The starting design was an antibody Fv directed at a Shewanella protein, the antitoxin Xre/MbcA/ParS-like toxin-binding domain-containing protein. All structures here were predicted, and every verdict on binding was computed from them, not measured.

Target sequence: MVIFMTTKDLSACDLLRKACDIYKGDRSLAESLFNSDVPALGNKKPNDLLGSPEGRQQVNELLNKMECGEFS

Starting design: VH: QVQLVQSGAEVKKPGASVKVSCKASGYNFLLGVLNWVRQAPGQGLEWMGEILQIIDKTYYDEKFQGRVTMTRDTSISTAYMELSRLRSDDTAVYYCARQVPSSGYSLDYWGQGTTVTVSS VL: DIQMTQSPSFLSASVGDRVTITCRASQSNSNYHAWYQQKPEKAPKRLIYKNSILSSGVPSRFSGSGSGTEFTLTISSLQPEDFATYYCQQSGKKSSTFGQGTKLEIK

Computed backbone of the complex, before any changes:
Amino acid sequence: MVIFMTTKDLSACDLLRKACDIYKGDRSLAESLFNSDVPALGNKKPNDLLGSPEGRQQVNELLNKMECGEFS
Amino acid sequence: QVQLVQSGAEVKKPGASVKVSCKASGYNFLLGVLNWVRQAPGQGLEWMGEILQIIDKTYYDEKFQGRVTMTRDTSISTAYMELSRLRSDDTAVYYCARQVPSSGYSLDYWGQGTTVTVSS
Amino acid sequence: DIQMTQSPSFLSASVGDRVTITCRASQSNSNYHAWYQQKPEKAPKRLIYKNSILSSGVPSRFSGSGSGTEFTLTISSLQPEDFATYYCQQSGKKSSTFGQGTKLEIK
Repeated sequence: MVIFMTTKDLSACDLLRKACDIYKGDRSLAESLFNSDVPALGNKKPNDLLGSPEGRQQVNELLNKMECGEFS
Repeated sequence: QVQLVQSGAEVKKPGASVKVSCKASGYNFLLGVLNWVRQAPGQGLEWMGEILQIIDKTYYDEKFQGRVTMTRDTSISTAYMELSRLRSDDTAVYYCARQVPSSGYSLDYWGQGTTVTVSS
Repeated sequence: DIQMTQSPSFLSASVGDRVTITCRASQSNSNYHAWYQQKPEKAPKRLIYKNSILSSGVPSRFSGSGSGTEFTLTISSLQPEDFATYYCQQSGKKSSTFGQGTKLEIK
């Protein structure tokens, strides 16, 4: 089965800005998150995933989950 | 269902410490932010601090800086608040509550509260 | 630090009344506002978030409004179950602040 990506491809800068907004505008916290090993990303750092559209999509999905708090 | 279940009531003497637990279920605990809020008898709500579970980052209200420690154990989806050098005016109900960024950082689910009594 | 002052601190009203509670921030800012209801020996329950958005399961007789320094919670037709203490809240960058509370009692 072929699955087409329909999700916007956010830039690395857009993703950092989104994380900053999650942390009430605190850029240093967003940068700390992006340099942390994250279990939900297979213990990779968000910074290490920003080089590809697939990696950026994984980071964006993480940020969406953090923003909304819905997990059911 | 999102639930926050706190540890039971505590009676302490002045100078002691107390550690209250808050076990979360029904959401991804690691991705969450928890606040600790207390309420002395007959008084209003007093924010104590918050912990960002994913990066283990804490912010404390100035009033509690140096006496409060907030931690978490992600393997059991549990947050902890420890208050040291207790005084009689630390007698209160202590709540954990979940902060949601998309709600303007409001507190959508609250634990049932833990009564801490400090008396000689 | 932003101070949140509620008025009135105490309010006596009858079933069916329209009730308004005001929360004033000491400084104008762009932070969102929330309202909580607390009944005796219970945890607070969120009623309103983002100034005016009703939480799921909260009756439509509750409404919120305001901006800048003044925010209001309105109950359009008071019901017996609405007798409680109400708190406003604002979350800042590194802190959160609650108003001192408004106790709403039956007349």

Binder residues carry HC or LC for the heavy or light chain, and all others belong to the target. Numbering runs sequentially along each chain.

The heavy chain made most of the contacts. Its first two CDR loops covered a largely hydrophobic surface that included target Leu29, Leu33, Val38, Leu62, Met66 and Phe71, while its third lay against Ile22, Glu67 and Gly69. Target Lys24 sat between the chains, forming a salt bridge with HC Glu50 and hydrogen bonds with HC Gln99, LC Ser91 and the backbone of LC Gly92.

## Variant 1: HC Tyr59 and Tyr105

HC tyrosine 59 to valine was paired with HC tyrosine 105 to aspartate. HC Tyr59 had hydrogen-bonded to Asp26 and touched Leu29, while HC Tyr105 had bonded to the Asp21 backbone and lain against Lys24. Computed scoring placed the pair below the starting design. No reliable pose emerged, so the loss of aromatic packing was only a possible cause.

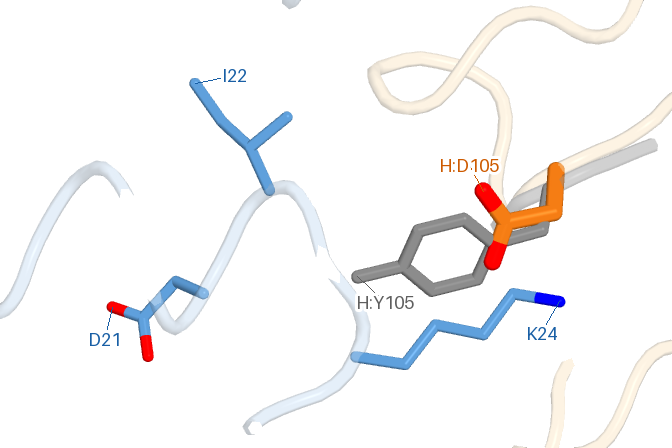
HC tyrosine 105 to aspartate near Asp21, Ile22 and Lys24, with the old side chain gray, the new one orange and target residues blue. These views use one predicted model apiece and draw its polar contacts as dashes; the text counts only contacts that most of the models share.

## Variant 2: HC Pro101

HC proline 101 to leucine replaced a ring that rested on Ile22 and Glu67. For this variant, predicted affinity declined sharply. Its placement was uncertain, but proline restricts the backbone and may have held the loop in a shape that fitted the target.

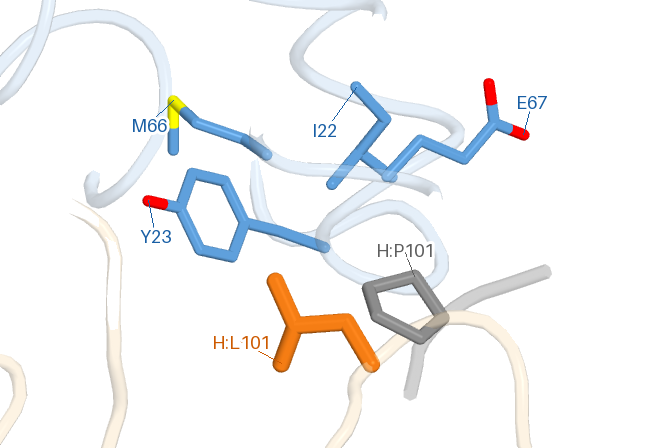
HC proline 101 to leucine beside target Ile22, Tyr23, Met66 and Glu67.

## Variant 3: HC Glu50

HC glutamate 50 to tyrosine changed the salt-bridge partner of Lys24. As long as this mutation was included, the binder was predicted to fall far short of the starting design. The complex could not be modelled with confidence. A bulky, neutral ring would presumably leave the lysine's charge unbalanced.

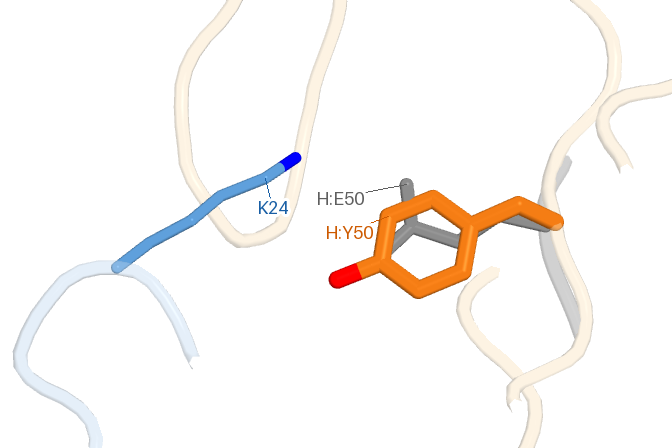
HC glutamate 50 to tyrosine near target Lys24, with the variant laid onto the earlier design's pose.

## Variant 4: HC Pro101 and LC Ser91

HC proline 101 to threonine came with LC serine 91 to glycine. The proline had contacted Ile22 and Glu67, and the serine had hydrogen-bonded to Lys24. Together the mutations were expected to weaken binding greatly. There was no dependable pose to inspect, though either could have loosened its loop.

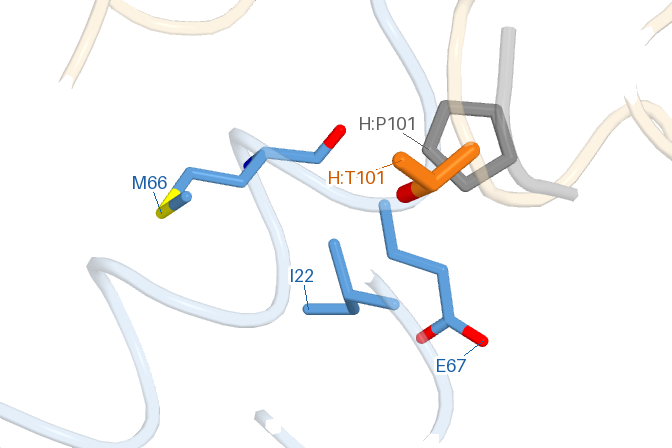
HC proline 101 to threonine beside target Ile22, Met66 and Glu67.

## Variant 5: HC Leu31 and Pro101

This variant combined HC leucine 31 to arginine with HC proline 101 to histidine. The leucine had nestled among Leu62, Lys65, Met66 and Phe71, and the proline against Ile22 and Glu67. With both acquired, the complex was predicted to be far less stable. Its geometry stayed unresolved. Placing a charge on a mostly hydrophobic patch may have compounded the loss of the proline.

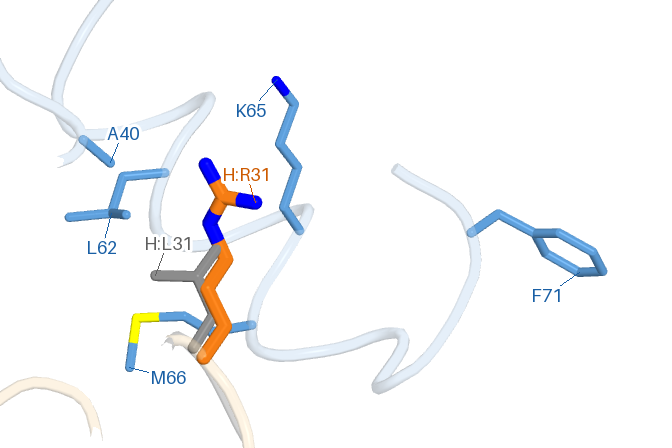
HC leucine 31 to arginine among target Ala40, Leu62, Lys65, Met66 and Phe71.

## Variant 6: HC Glu50

HC glutamate 50 to aspartate shortened the acid that paired with Lys24. Scoring of the model put it far below the starting design, and no trustworthy pose was found. Taken with the tyrosine result, this suggested that the position needed both a negative charge and glutamate's reach.

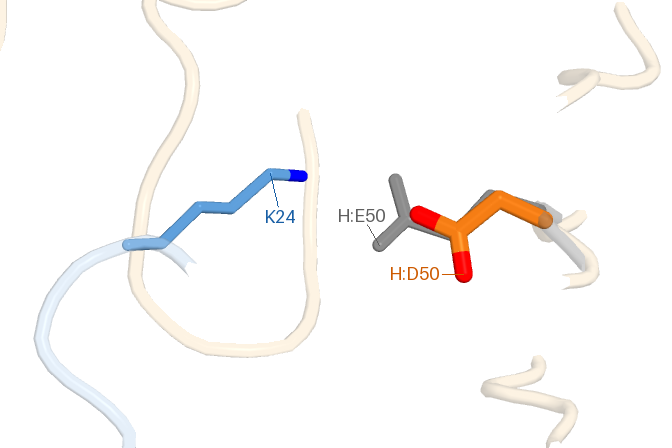
HC glutamate 50 to aspartate near target Lys24.

## Variant 7: HC Leu31

HC leucine 31 to phenylalanine enlarged the residue lying against Leu62, Lys65, Met66 and Phe71. For this variant, computed affinity declined. The ring kept Leu62 and Met66 but exchanged Lys65 and Phe71 for Leu33 and Val38, while HC Ser102 picked up Cys68. The shift suggested that shape mattered here as well as hydrophobicity.

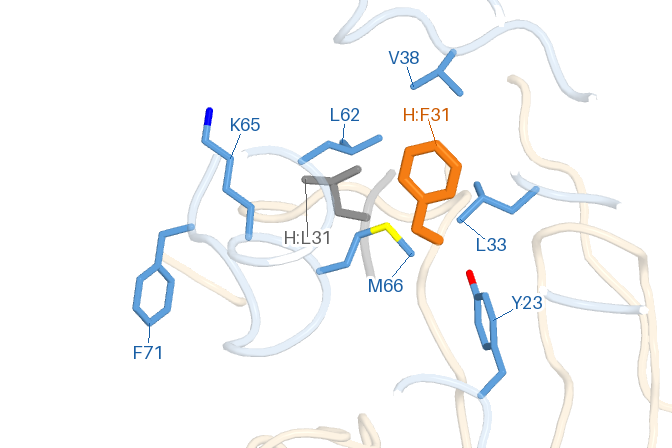
HC leucine 31 to phenylalanine among target Leu33, Val38, Leu62, Lys65, Met66 and Phe71.

## Variant 8: HC Pro101 and Tyr105

HC proline 101 to glycine removed the ring facing Ile22 and Glu67. HC tyrosine 105 to phenylalanine took the hydroxyl from a residue that bonded to the Asp21 backbone and leaned on Lys24. As long as both were present, predicted binding trailed the starting design badly. No clear pose resulted. Glycine's flexibility was a plausible cause, and the hydroxyl's contribution could not be separated from it.

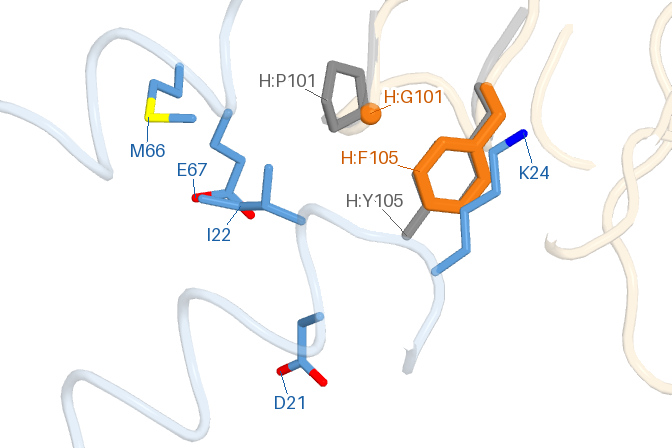
HC tyrosine 105 to phenylalanine and HC proline 101 to glycine, with target Asp21, Ile22, Lys24, Met66 and Glu67.

## Variant 9: HC Arg98 and Pro101

HC arginine 98 to asparagine accompanied HC proline 101 to tryptophan. The arginine had touched Gly69 and bonded to its backbone, and the proline had met Ile22 and Glu67. The pair was expected to weaken binding severely. The binder could not be placed reliably, as with every replacement of HC Pro101, which again suggested a role for that residue in loop shape.

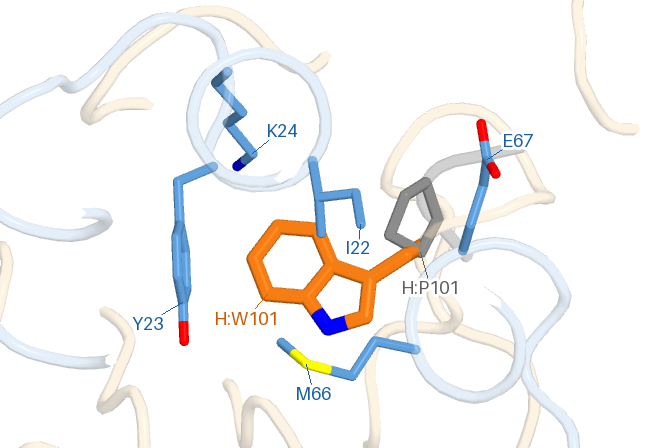
HC proline 101 to tryptophan beside target Ile22, Tyr23, Lys24, Met66 and Glu67.

## Variant 10: HC Lys57

HC lysine 57 to isoleucine changed a side chain resting on Leu29. Once the binder acquired it, the complex was predicted to be more stable, making this the best design so far. The isoleucine kept the Leu29 contact, HC Ser102 gained Cys68, and HC Ile54 lost Met66. A branched hydrocarbon probably suited the target's leucine better than a flexible, charged chain.

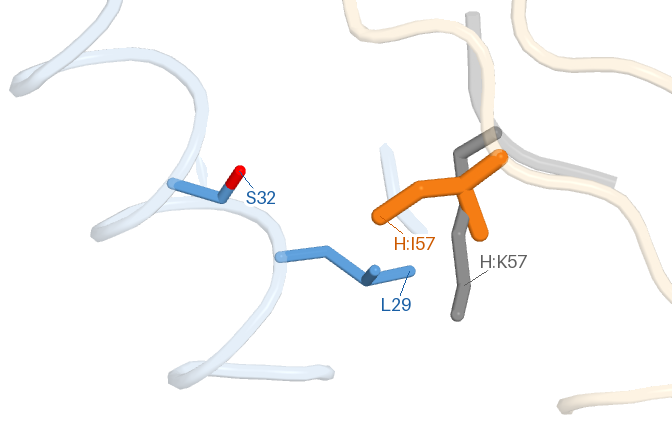
HC lysine 57 to isoleucine beside target Leu29 and Ser32.

## Variant 11: HC Asn28 and LC Lys94

With HC Ile57 carried forward, HC asparagine 28 to aspartate was added alongside LC lysine 94 to arginine. In that background the asparagine had no consistent contact, and the lysine only grazed Asp26. Computed scoring placed the variant above the best design so far, and both mutations were kept. LC Arg94 formed a salt bridge with Asp26, HC Asp28 found no steady partner, and HC Tyr105 gained a hydrogen bond to the Lys24 backbone. The salt bridge offered a plausible explanation, although neither mutation was tested alone.

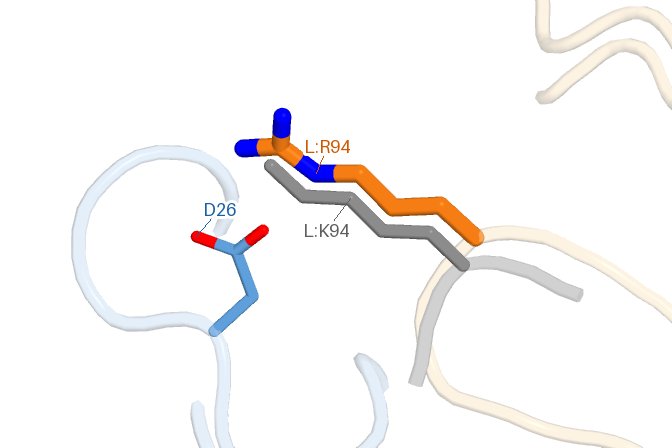
LC lysine 94 to arginine near target Asp26.

## Variant 12: HC Leu31 and LC Tyr49

HC leucine 31 to tryptophan was combined with LC tyrosine 49 to asparagine. The leucine had touched Leu62, Lys65 and Met66, while the framework tyrosine had no lasting target contact. For this variant, predicted affinity fell steeply. Tryptophan kept those neighbours and added Ala40, and LC Asn49 stayed unengaged. Among other shifts, HC Ile54 exchanged Leu33 for Leu62, and HC Ile55 lost Tyr23 and Leu29. The large ring may have displaced the adjacent loop, but the framework mutation could also have contributed.

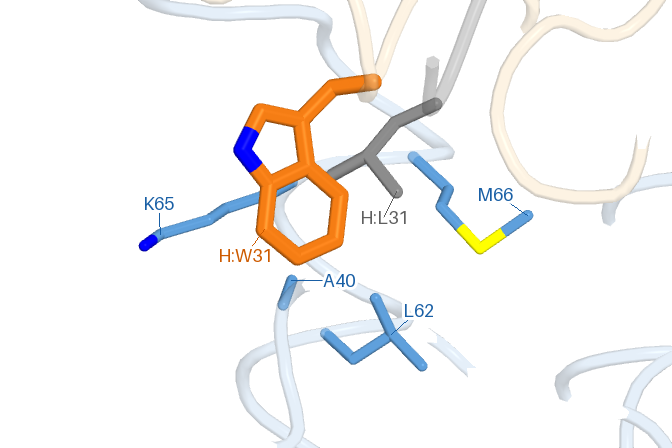
HC leucine 31 to tryptophan among target Ala40, Leu62, Lys65 and Met66.

## Variant 13: HC Leu52

HC leucine 52 to phenylalanine altered a contact with Tyr23. With it included, the binder was predicted to track the best design so far closely, and it was not retained. The ring reached both Tyr23 and Leu29. Elsewhere HC Arg98 settled against Gly69, HC Gln99 bonded to Lys24, and LC Arg94 to Ser28. Why these additions brought no clear gain was not evident.

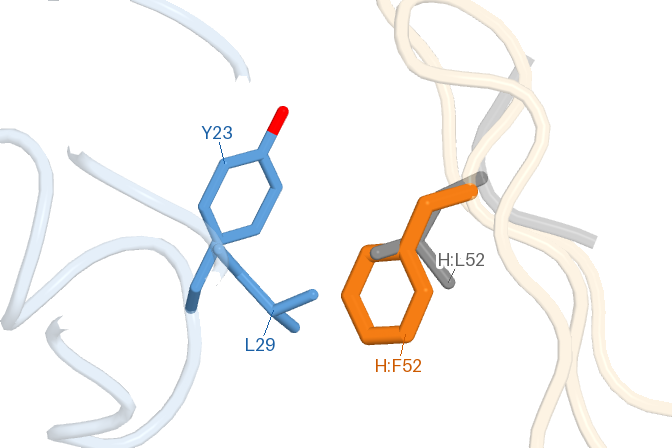
HC leucine 52 to phenylalanine beside target Tyr23 and Leu29.

## Variant 14: HC Ser102 and Tyr105

HC serine 102 to tyrosine came with HC tyrosine 105 to isoleucine. The serine had lain against Glu67 and hydrogen-bonded to its backbone. HC Tyr105 had covered Lys24 and bonded to the Asp21 and Lys24 backbones. The mutations were expected to weaken binding by a wide margin. No convincing pose was obtained, leaving crowding and lost hydrogen bonds as conjectures.

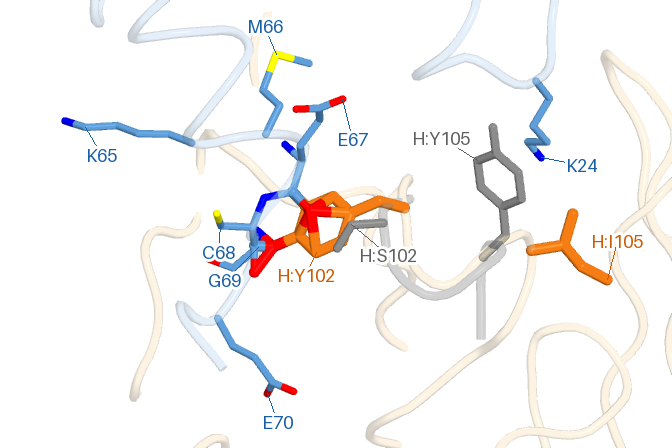
HC serine 102 to tyrosine and HC tyrosine 105 to isoleucine, with target Lys24 and Lys65 through Glu70.

## Variant 15: HC Gln99 and LC Tyr49

HC glutamine 99 to tryptophan was paired with LC tyrosine 49 to alanine. The glutamine by then only brushed Lys24, and the tyrosine had no regular target partner. With both in place, the modelled complex was far less stable. Tryptophan pressed against Lys24, alanine met Phe71, and other contacts appeared, but HC Leu31 lost Leu62 and HC Ile55 lost Tyr23 and Leu29. Bulk beside Lys24, loss of the framework ring, or both may have shifted the binder.

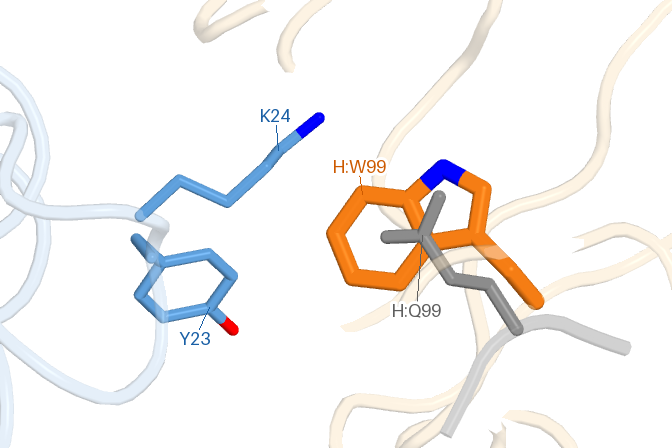
HC glutamine 99 to tryptophan beside target Tyr23 and Lys24.

## Variant 16: HC Ile55 and Ser102

HC isoleucine 55 to histidine replaced a residue touching Tyr23, Leu29 and Leu33, and HC serine 102 to arginine replaced one bonded to the Glu67 backbone. Computed scoring put the pair about level with the best design so far, and neither was kept. Histidine preserved that packing and hydrogen-bonded to Tyr23 and Ser32. Arginine retained the backbone-to-backbone bond and formed a salt bridge with Glu67. However, HC Ile57 and HC Tyr59 left Leu29, and LC Lys93 left Asp26, so gains and losses may have cancelled.

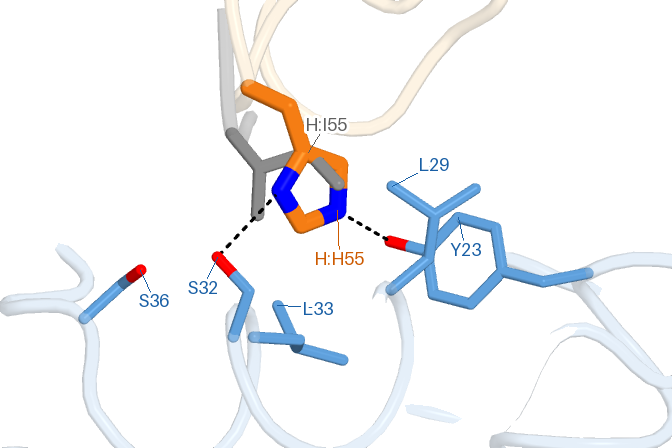
HC isoleucine 55 to histidine among target Tyr23, Leu29, Ser32, Leu33 and Ser36.

## Variant 17: HC Gly32 and Ser103

HC glycine 32 to leucine and HC serine 103 to glutamine changed positions with no persistent target contact. For this variant, predicted affinity improved, and both were kept. HC Leu32 reached Met66 and Gly69, while HC Gln103 remained unengaged. HC Leu52 gained Leu29, and HC Tyr105 lost its bond to the Lys24 backbone. The leucine may have filled vacant space, although an indirect effect of the glutamine could not be excluded.

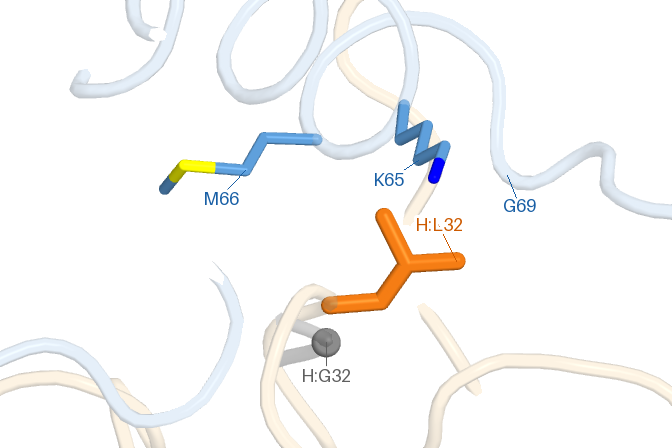
HC glycine 32 to leucine beside target Lys65, Met66 and Gly69.

## The resulting design and the target's preferences

Variant 17 was the best overall, with a confidently modelled interface and far better predicted binding than the start. It carried HC Asp28, HC Leu32, HC Ile57, HC Gln103 and LC Arg94, and in this model HC Asp28 touched Phe71.

Final design: VH: QVQLVQSGAEVKKPGASVKVSCKASGYDFLLLVLNWVRQAPGQGLEWMGEILQIIDITYYDEKFQGRVTMTRDTSISTAYMELSRLRSDDTAVYYCARQVPSQGYSLDYWGQGTTVTVSS VL: DIQMTQSPSFLSASVGDRVTITCRASQSNSNYHAWYQQKPEKAPKRLIYKNSILSSGVPSRFSGSGSGTEFTLTISSLQPEDFATYYCQQSGKRSSTFGQGTKLEIK

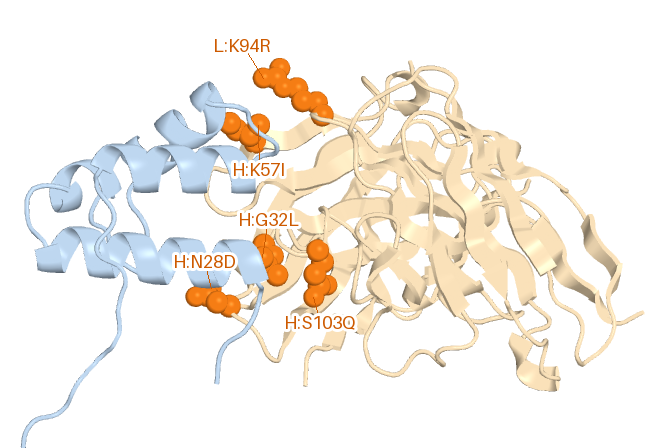
The whole final complex, with the target pale blue, the binder pale orange and side chains that differ from the start as orange spheres.

On the hydrophobic surface, the predictions favored medium-sized aliphatic side chains: HC Leu31 against Leu62 and Met66, HC Ile57 against Leu29 and, as part of a pair, HC Leu32 against Met66. HC Leu52, HC Ile54 and HC Ile55 completed this packing. Phenylalanine at HC 52 was tolerated without clear benefit, as was histidine at HC 55 together with arginine at HC 102.

At the polar sites, they favored the full-length acid of HC Glu50 opposite Lys24 and, again within a pair, LC Arg94 opposite Asp26. In the third heavy-chain loop they favored keeping HC Pro101. HC Arg98, HC Ser102 and HC Tyr105 hydrogen-bonded to the target backbone around it, though none was mutated alone.

The predictions argued against replacing that proline, shortening or neutralizing HC Glu50, and putting an aromatic ring at HC 31. Arginine at HC 31, tryptophan at HC 99 and replacements of HC Tyr59, HC Tyr105 or LC Tyr49 also warranted caution, on the weaker evidence of paired mutations.